Minibinder design against a Heliobacteriaceae methyltransferase

The target is a methyltransferase from Heliobacteriaceae, possibly one domain of a larger protein. The site is a largely hydrophobic set of strands and flanking helices, bordered by charged residues. The binder is a 71-residue minibinder.

Target sequence: MIFADWLPDAYRVLKPGGALYCYTRWDVYPQWHQRIAQLFTVKNCIIWSKNGGGMGDLRGQYSPSHEFLIFTTKGRHILNGKRISDVWPVARDAAAHHVHPTQKPVKLAETIIAKSSNPGDTVLIPFCGSGSDCVAAKKLGRRFIAFDVEQRYIDAAIKRVELVA

Starting binder sequence: MKIIIEVIRKLLEAEPFLFTIDLPDDDVIDVEELKKEAREYLRKNKSKKKNFFILVTTDDGDVEVVRFKKK

Backbone model:
């Protein structure tokens, strides 16, 4: 099996000048970078800086406090609004509000969608998880197509999206 | 629309990954055509790989789910 063998199809579907963002971690980032760069222009490794450390190996590892977004483009892509840093301080969701163990903050998705799309644009969300990207898209007046293979994730995402006025 | 269905077909065979991309603006998302083509794909392909679910914005701004279960 070729790692991320759907990327050529994603490249084909993406409009000229469009952007692709890939959530990843430091320990899998090289594999993603190598694969994506075969097709897309990699522009940044964006650092999602969390508000506190995770557990990790308590004696042998510094407390893990970030994840990455690989920002990539098909041709020239112009970011919206004010120029911002590629280090994004966005707090984790509080555990009492988690629908999923790996739920990403809606604010993180809002930054992506606001910077790289316009109202009325369509966002493709190939693995929607608990729906943070879908919630963000709806809040910002974008259209979306999202997929997942897990019924519990889709059911959670629907509930969250329906709460958006 | 045929291009979107081909992406979905490949994702049915893939392992889950997280990413967000933009789609081209030149296609209006026709939810009913998407449903029709996805149902036809499942009917023709008897491979029982995985369920999949599509959550999509409708033309009137609502959200609709299309469910494909292989059981």
């Amino acid at each position: 099996m070729i790692f991320a063998d759907w990327l050529p199809d994603a490249y084909r579907v993406l409009k000229p000048g469009g952007a692709l963002y890939c959530y990843t971690r430091w320990d899998v980032y090289p594999q993603w970078h190598q694969r994506i760069a075969q097709l897309f222009t990699v522009k940044n490794c964006i650092i999602w800086s969390k508000n506190g450390g995770g557990m990790g190996d308590l004696r042998g590892q510094y407390s893990p406090s970030h994840e990455f977004l690989i920002f990539t483009t098909k041709g020239r892509h112009i970011l919206n609004g004010k120029r911002i840093s590629d280090v994004w301080p966005v707090a984790r969701d509080a555990a009492a509000h988690h629908v999923h163990p790996t739920q990403k903050p809606v604010k993180l998705a809002e930054t992506i969608i606001a910077k790289s799309s316009n109202p009325g644009d369509t966002v493709l969300i190939p693995f929607c998880g608990s729906g943070s990207d879908c919630v963000a898209a709806k809040k910002l007046g974008r259209r979306f197509i999202a997929f997942d293979v897990e019924q519990r994730y889709i059911d959670a995402a629907i509930k969250r999206v329906e709460l958006v006025a | 629309m045929k291009i979107i269905i081909e992406v979905i077909r490949k994702l049915l065979e893939a392992e889950p990954f997280l990413f967000t991309i933009d789609l081209p603006d030149d296609d209006v998302i026709d939810v009913e055509e998407l449903k029709k083509e996805a149902r036809e794909y499942l009917r023709k392909n008897k491979s029982k790989k995985k369920n999949f679910f599509i959550l999509v914005t409708t033309d009137d701004g609502d959200v609709e789910v299309v469910r494909f279960k292989k059981k």

All structures and outcomes here come from computational prediction, so they may not describe real binding.

At the start, the binder's first helix lies against the target's W6, D9, V13 and F147. Its first strand forms backbone hydrogen bonds with the target's Y21, Y23 and L124, and its second with F144, A146 and D148. Its third strand lies along the target helix carrying D155 and I158. Each candidate is compared with the parent sequence, the best design so far. A candidate that ranks higher becomes the parent sequence; otherwise its mutations are dropped. Mutations always refer to the binder.

I21V+K50E+F53L+R67H ranks lower than the starting design, and no reliable pose emerges. In the parent sequence, I21 touches the target's A10, L20 and L124, F53 covers target residues V149 to Q151 and I154, and R67 forms a salt bridge with the target's D155. Shrinking hydrophobic side chains while replacing arginine with a mostly neutral histidine could weaken several regions at once.

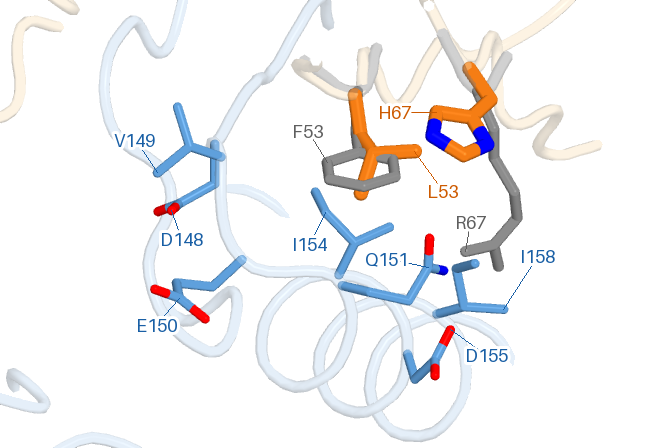
F53L and R67H near the target's V149, I154 and D155, with old side chains in gray, new ones in orange and target residues in blue. These views use one predicted model apiece and draw its polar contacts as dashes; the text follows the consensus of the predictions, so the two can differ.

I3E+T20S is predicted to be helpful and is carried forward. E3 only grazes the target's V13, where isoleucine rested. S20 gives up threonine's contacts with the target's V123 and D133, and its backbone bonds to L124 instead of Y21. The binder's L12 also reaches the target's F147. The benefit may lie in this resettling, since neither new side chain adds packing.

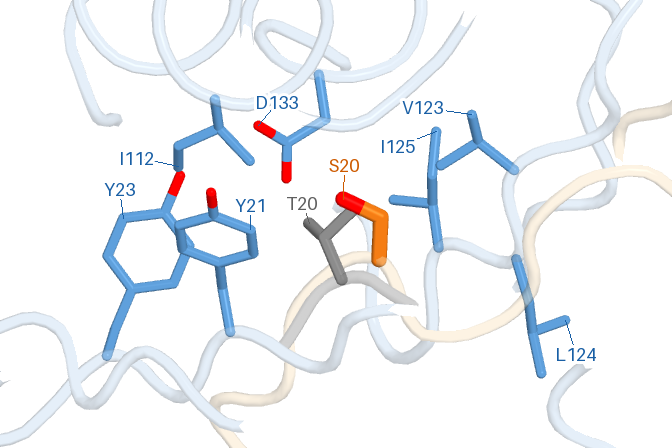
T20S beside the target's Y21, V123, L124 and D133.

The candidate E15P+I21F+F53M+V56L underperforms in silico. The bulkier F21 meets the target's V13 instead of L20 and loses the backbone bond to L124, a plausible cost. M53 and L56 keep their predecessors' partners, and P15 stays marginal. The binder's F52 and V65 also lose contact with the target's V149 and I154, respectively.

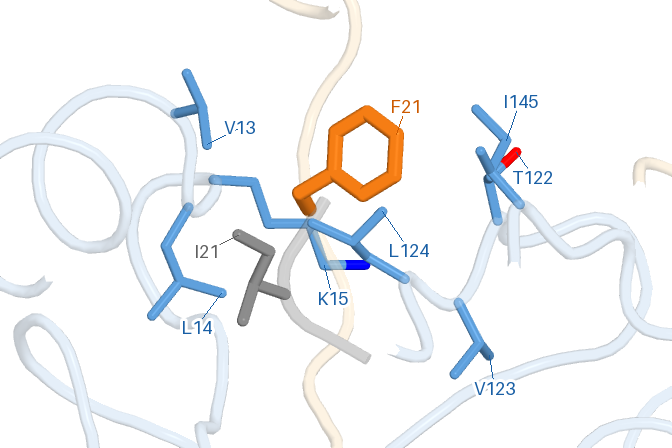
I21F near the target's V13 and L124, with the old binder laid onto the new pose.

With E6Y+V7F+I29D+V65I, the design ranks worse and cannot be placed with confidence. V7 sits against the target's D9 and V13, where a phenylalanine ring may not fit. I29D puts a charge beside the target's hydrophobic I145, although R143 is also close. Either could contribute, as could enlarging V65 against the target's I154 and I158.

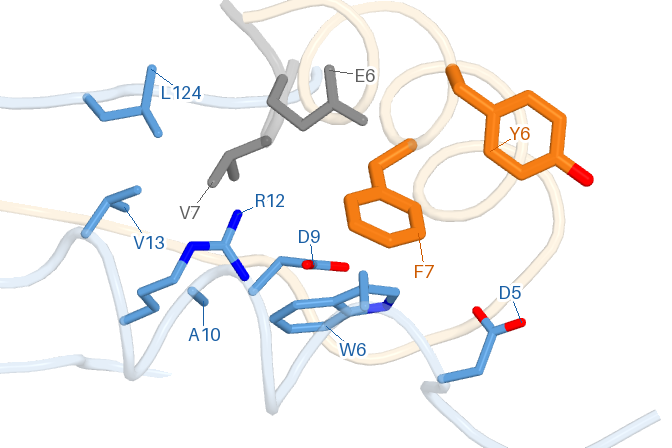
V7F and E6Y laid onto the earlier design's pose, near the target's D9, R12 and V13.

K10D+L18F+L55E+D59V is far inferior by the score, with no dependable pose. K10D turns a salt bridge with the target's D9 into likely repulsion, and D59V removes one with R143. L55E brings a carboxylate to the target's F144 and I158, where shedding its water would be costly. L18F adds bulk beside the target's W6 and P126.

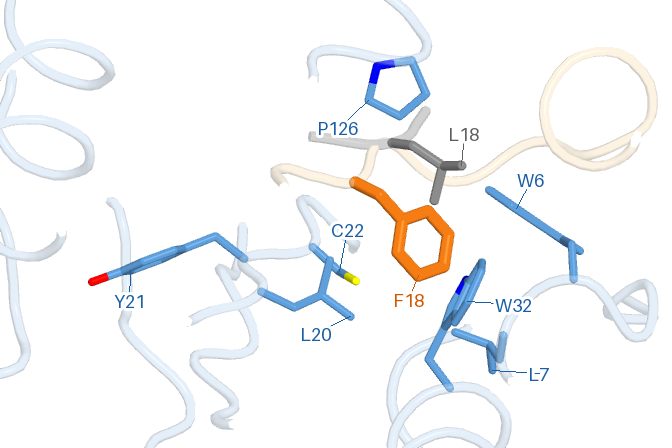
L18F near the target's W6, C22 and P126.

E3D+V7I+F19Y+F53I ranks lower. D3 gains a salt bridge with the target's R12, and I7 reaches A10 and L124. Y19 leaves the target's W6 and C22 for I112 and D133. I53 no longer covers the target's V149 and E150, and the binder's L55 loses F144. The losses along the second strand may outweigh the gains.

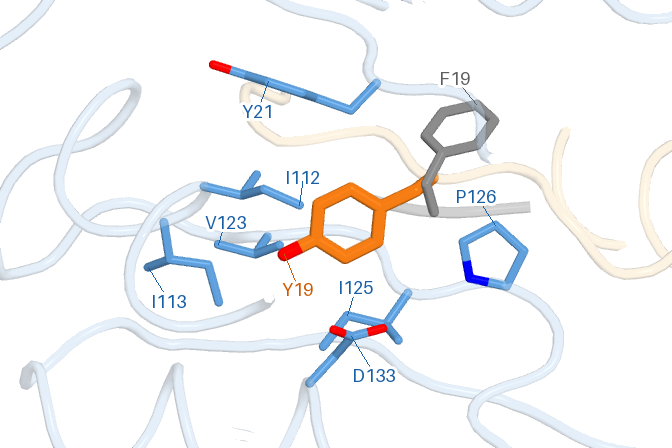
F19Y among the target's Y21, I112 and D133.

The pair L23M+L55F is predicted to be harmful and leaves the pose uncertain. L23 has only glancing contacts in the parent sequence, whereas L55 lies against the target's F144 and I158 and bonds to the backbone of A146. Phenylalanine preserves hydrophobicity but may be too large for that space, though the methionine cannot be ruled out.

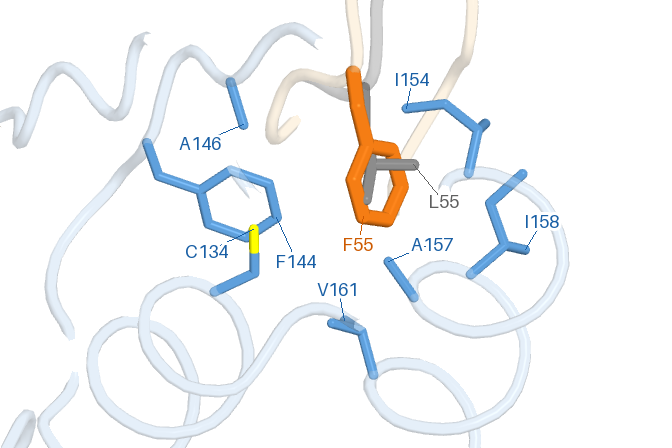
L55F beside the target's F144, A146 and I158.

E15R+F17L+R67K+K69T ranks worse. R15 stays peripheral, L17 gains the target's C22 and W32, and K67 preserves the salt bridge with the target's D155. T69 loses lysine's hydrogen bond to the target's Q151, perhaps because it is too short. The binder's F52 and V65 also give up contacts, and extra packing by its L18 does not make up the difference.

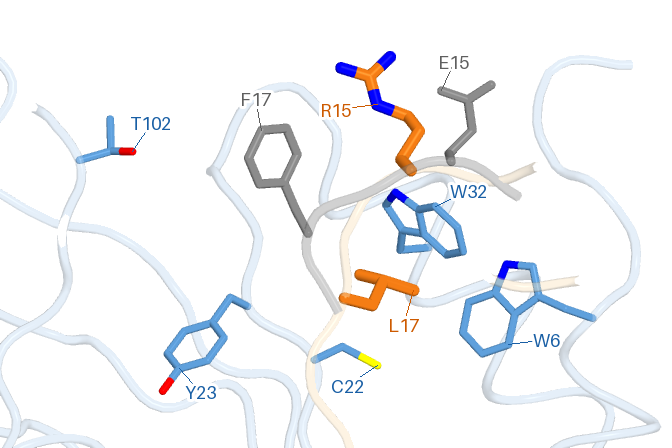
F17L and E15R near the target's W6, C22 and W32.

F17L+F52L+F53M+T58E is inferior by the score. L17 reaches the target's W32, L52 switches from V149 to F147, and E58 merely brushes R143. M53 retains all of phenylalanine's partners. The binder's L55 trades the target's I158 for I154, which V65 loses, but the contacts offer no clear explanation.

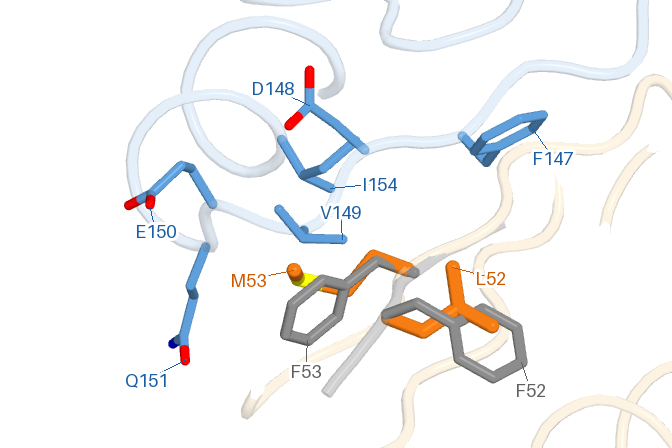
F53M and F52L beside the target's F147, V149 and I154.

E3R+N51A underperforms in silico. Both positions are at the fringe before and after, position 3 near the target's V13 and position 51 near V149. R3 brings a positive charge toward the target's R12, which may be unfavorable. The binder's E6 gains a salt bridge with R12 but also approaches the like-charged target D9.

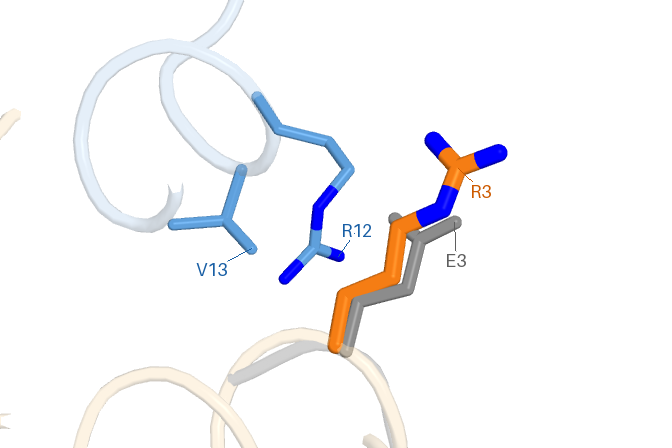
E3R next to the target's R12 and V13.

With L18V+P24E, the design ranks far lower and has no trustworthy pose. In the parent sequence, L18 contacts the target's W6 and P126, and P24 rests on the target's K15. The pair shortens a hydrophobic side chain and frees a loop from proline's restraint, but the old contacts do not show why the drop is so large.

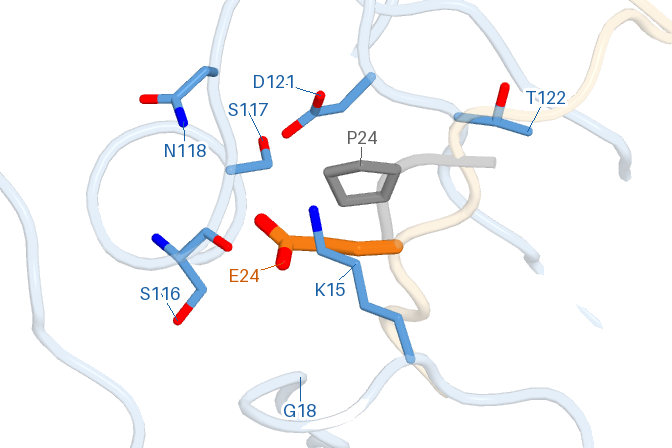
P24E near the target's K15 and D121.

F17N+P24E+D59P+V63E ranks higher and becomes the parent sequence. Where valine touched the target's F144 and V161, E63 keeps V161 and forms a salt bridge with K138. That pairing plausibly helps, though it is not tested alone. E24 stays against the target's K15 despite the nearby acidic D121, and N17, like the phenylalanine before it, makes little contact. P59 abandons the salt bridge to the target's R143, which therefore appears dispensable. The binder's L55 gains the target's A157.

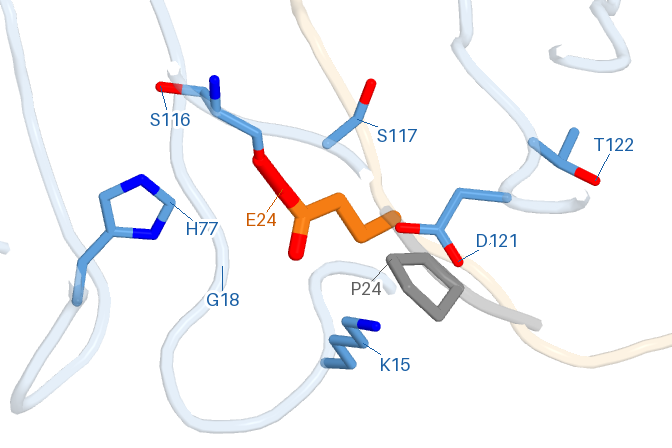
P24E with the target's K15, S117 and D121.

L18I+E63K is predicted to be very harmful, and the pose becomes unreliable. E63K replaces the salt bridge partner of the target's K138 with another positive charge, so repulsion is a likely contributor. L18I also reshapes a side chain that now lies against the target's Y23 and K104.

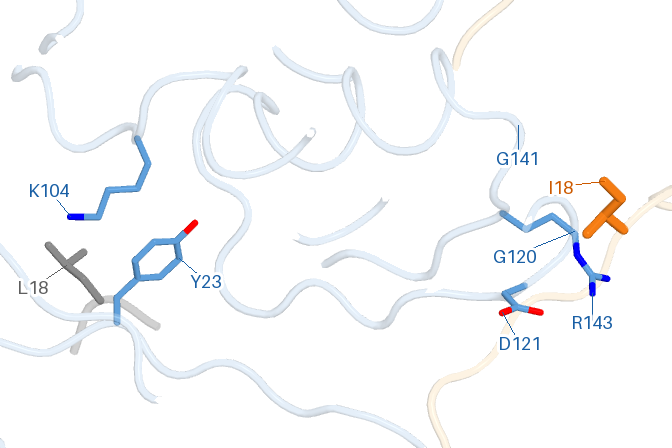
L18I laid onto the earlier design's pose, near the target's Y23 and K104.

The candidate E6D+L55K ranks far worse, without a credible pose. E6D retains a negative charge near the target's D9. L55K is the more drastic mutation, putting a charge among the target's F144, A157 and I158. Together with the earlier L55E candidate, it suggests that this hydrophobic patch suits neither sign of charge.

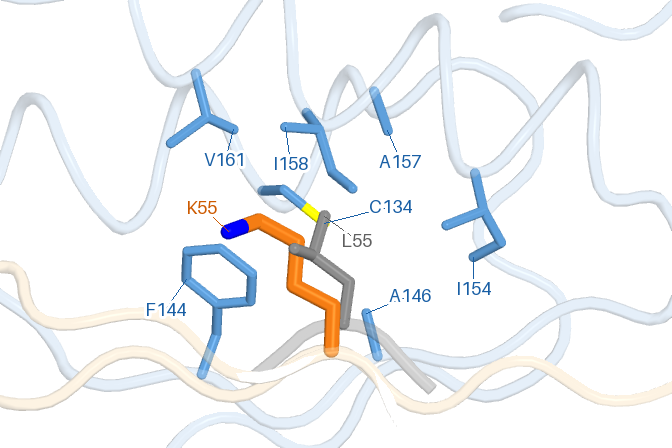
L55K among the target's F144, A157 and I158.

I4V+V28P+I29E+F52I underperforms by a wide margin in silico, and its placement is uncertain. I4 and I29 both rest on the target's I145, so shortening one and charging the other may leave it poorly covered. V28 and F52 contribute little direct contact, although proline at 28 could alter the binder's loop.

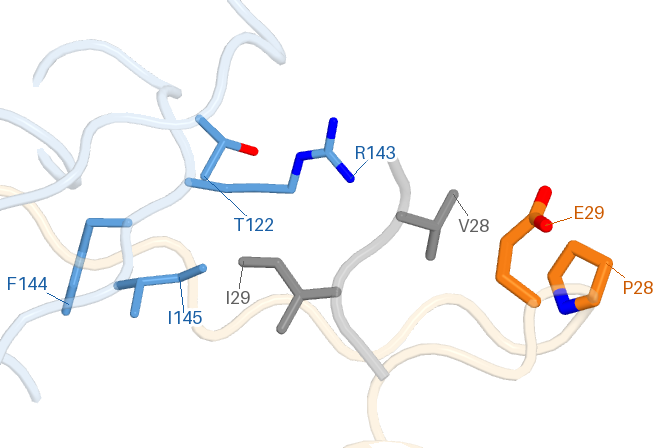
I29E and V28P laid onto the earlier design's pose, near the target's R143 and I145.

L12I+S20V+I54T+R67L is far inferior by the score and yields no reliable pose. L12I changes the shape presented to the target's F127 and F147, and R67L removes the salt bridge with D155. In the parent sequence, S20 bonds to the target's Y21 through its backbone, and I54 only skims the target. The damage cannot be assigned to any single mutation.

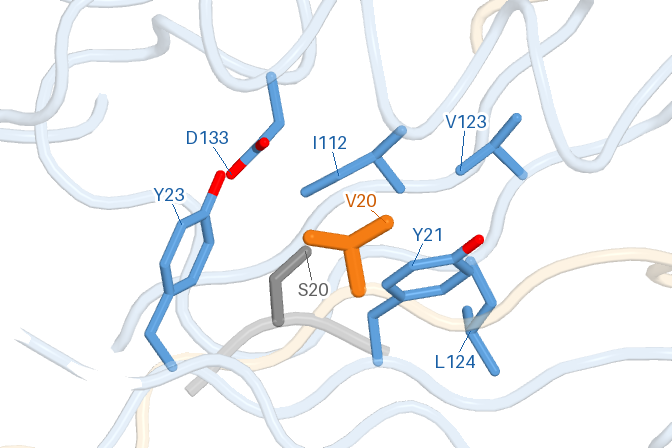
S20V near the target's Y21, V123 and L124.

L18V+S20V ranks far higher and is adopted as the parent sequence. V18 lies against the target's W6 and C22, where leucine touched Y23 and K104. V20 gains packing on the target's L14 and L124, and its backbone bonds to L124 instead of Y21. The strand appears to shift register: the binder's N17 now pairs with the target's Y23, and its F19 sits among the target's A109, I112, I113, V123 and I125. Valine favors strands, and these hydrophobic surroundings may suit it. Each mutation appeared earlier in a much poorer candidate, so its value seems to depend on the accompanying residues.

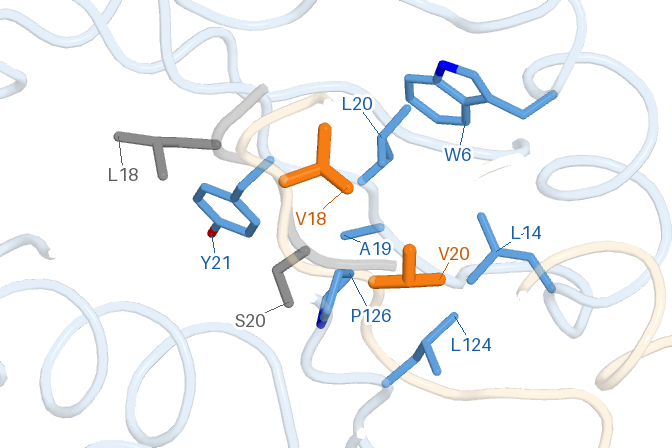
L18V and S20V near the target's W6, L14 and L124, with the old binder laid onto the new pose.

F19E+F53Y+I54T+E63Q ranks far lower. E19 keeps its backbone bond to the target's Y21 but loses phenylalanine's hydrophobic contacts and sits beside the like-charged D133, probably a major cost. Q63 also forfeits the salt bridge with the target's K138. Y53 keeps its packing and adds a hydrogen bond to the target's Q151, while T54 remains marginal.

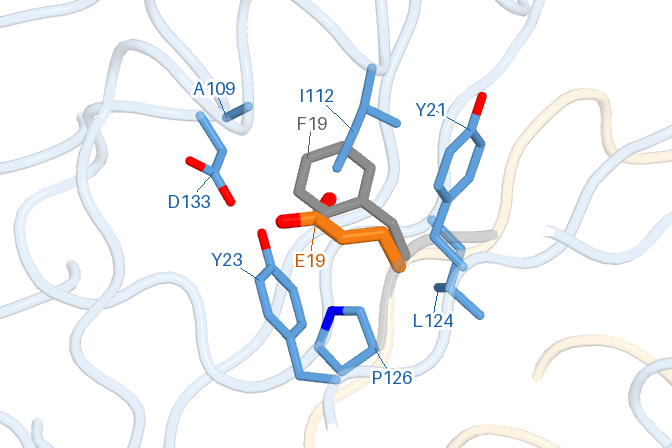
F19E near the target's Y21, I112 and D133.

P16A+N51E is predicted to be harmless, ranking about level, so the parent sequence stays. A16 keeps the target's W6 but loses W32, and position 51 still only grazes the target's V149. The binder's F19 gives up the target's I113 and V123 while gaining Y23. These modest changes seem to be tolerated.

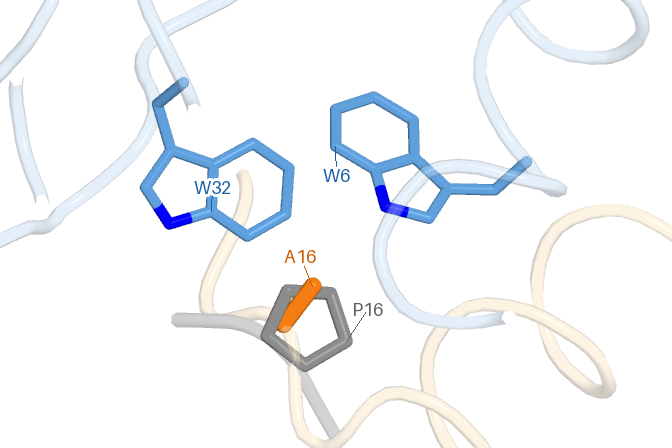
P16A beside the target's W6 and W32.

The best design overall is the L18V+S20V candidate, which ranks far higher than the start and has a confidently predicted interface. Relative to the starting binder, it carries I3E+F17N+L18V+T20V+P24E+D59P+V63E.

Final binder sequence: MKEIIEVIRKLLEAEPNVFVIDLEDDDVIDVEELKKEAREYLRKNKSKKKNFFILVTTPDGDEEVVRFKKK

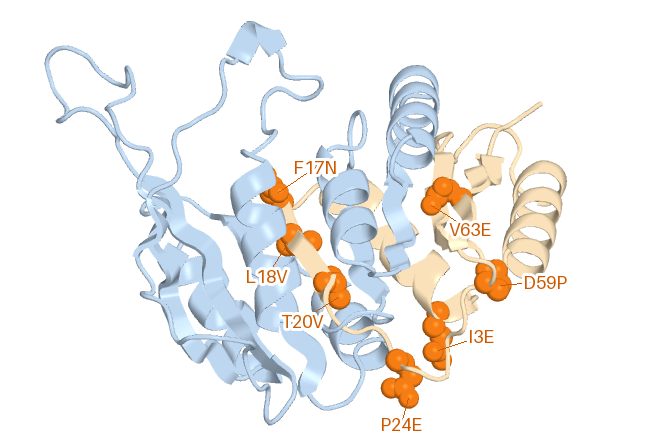
The whole final complex, with the target in pale blue, the binder in pale orange and side chains that differ from the start as orange spheres.

The predictions favor a binder that pairs its backbone with the target's strands and covers the adjoining hydrophobic surfaces. Because mutations always came in groups, the preferences at individual positions are inferences. On the binder's first strand, positions 17 to 21 carry the pairing, with valines at 18 and 20 facing the target's W6, C22, L14 and L124, and phenylalanine at 19 against I112 and I125. On the second, the favored residues are phenylalanine at 53, against the target's V149 and I154, and leucine at 55, against F144, A157 and I158. The binder's I4 and I29 cover the target's I145, while its I8, L11 and L12 cover F147.

Around this core, the predictions favor complementary charges: the binder's K10 with the target's D9, E63 with K138, and R67 with D155. Binder positions 16 and 51 appear more forgiving, and position 59 does not need its salt bridge. They disfavor charge at binder positions 19, 29 and 55, large aromatic rings at 7 and 55, and charge reversal at 10 or 63. Along the first strand, they favor judging residues in combination, since the same mutation can appear in both a much better and a much worse design.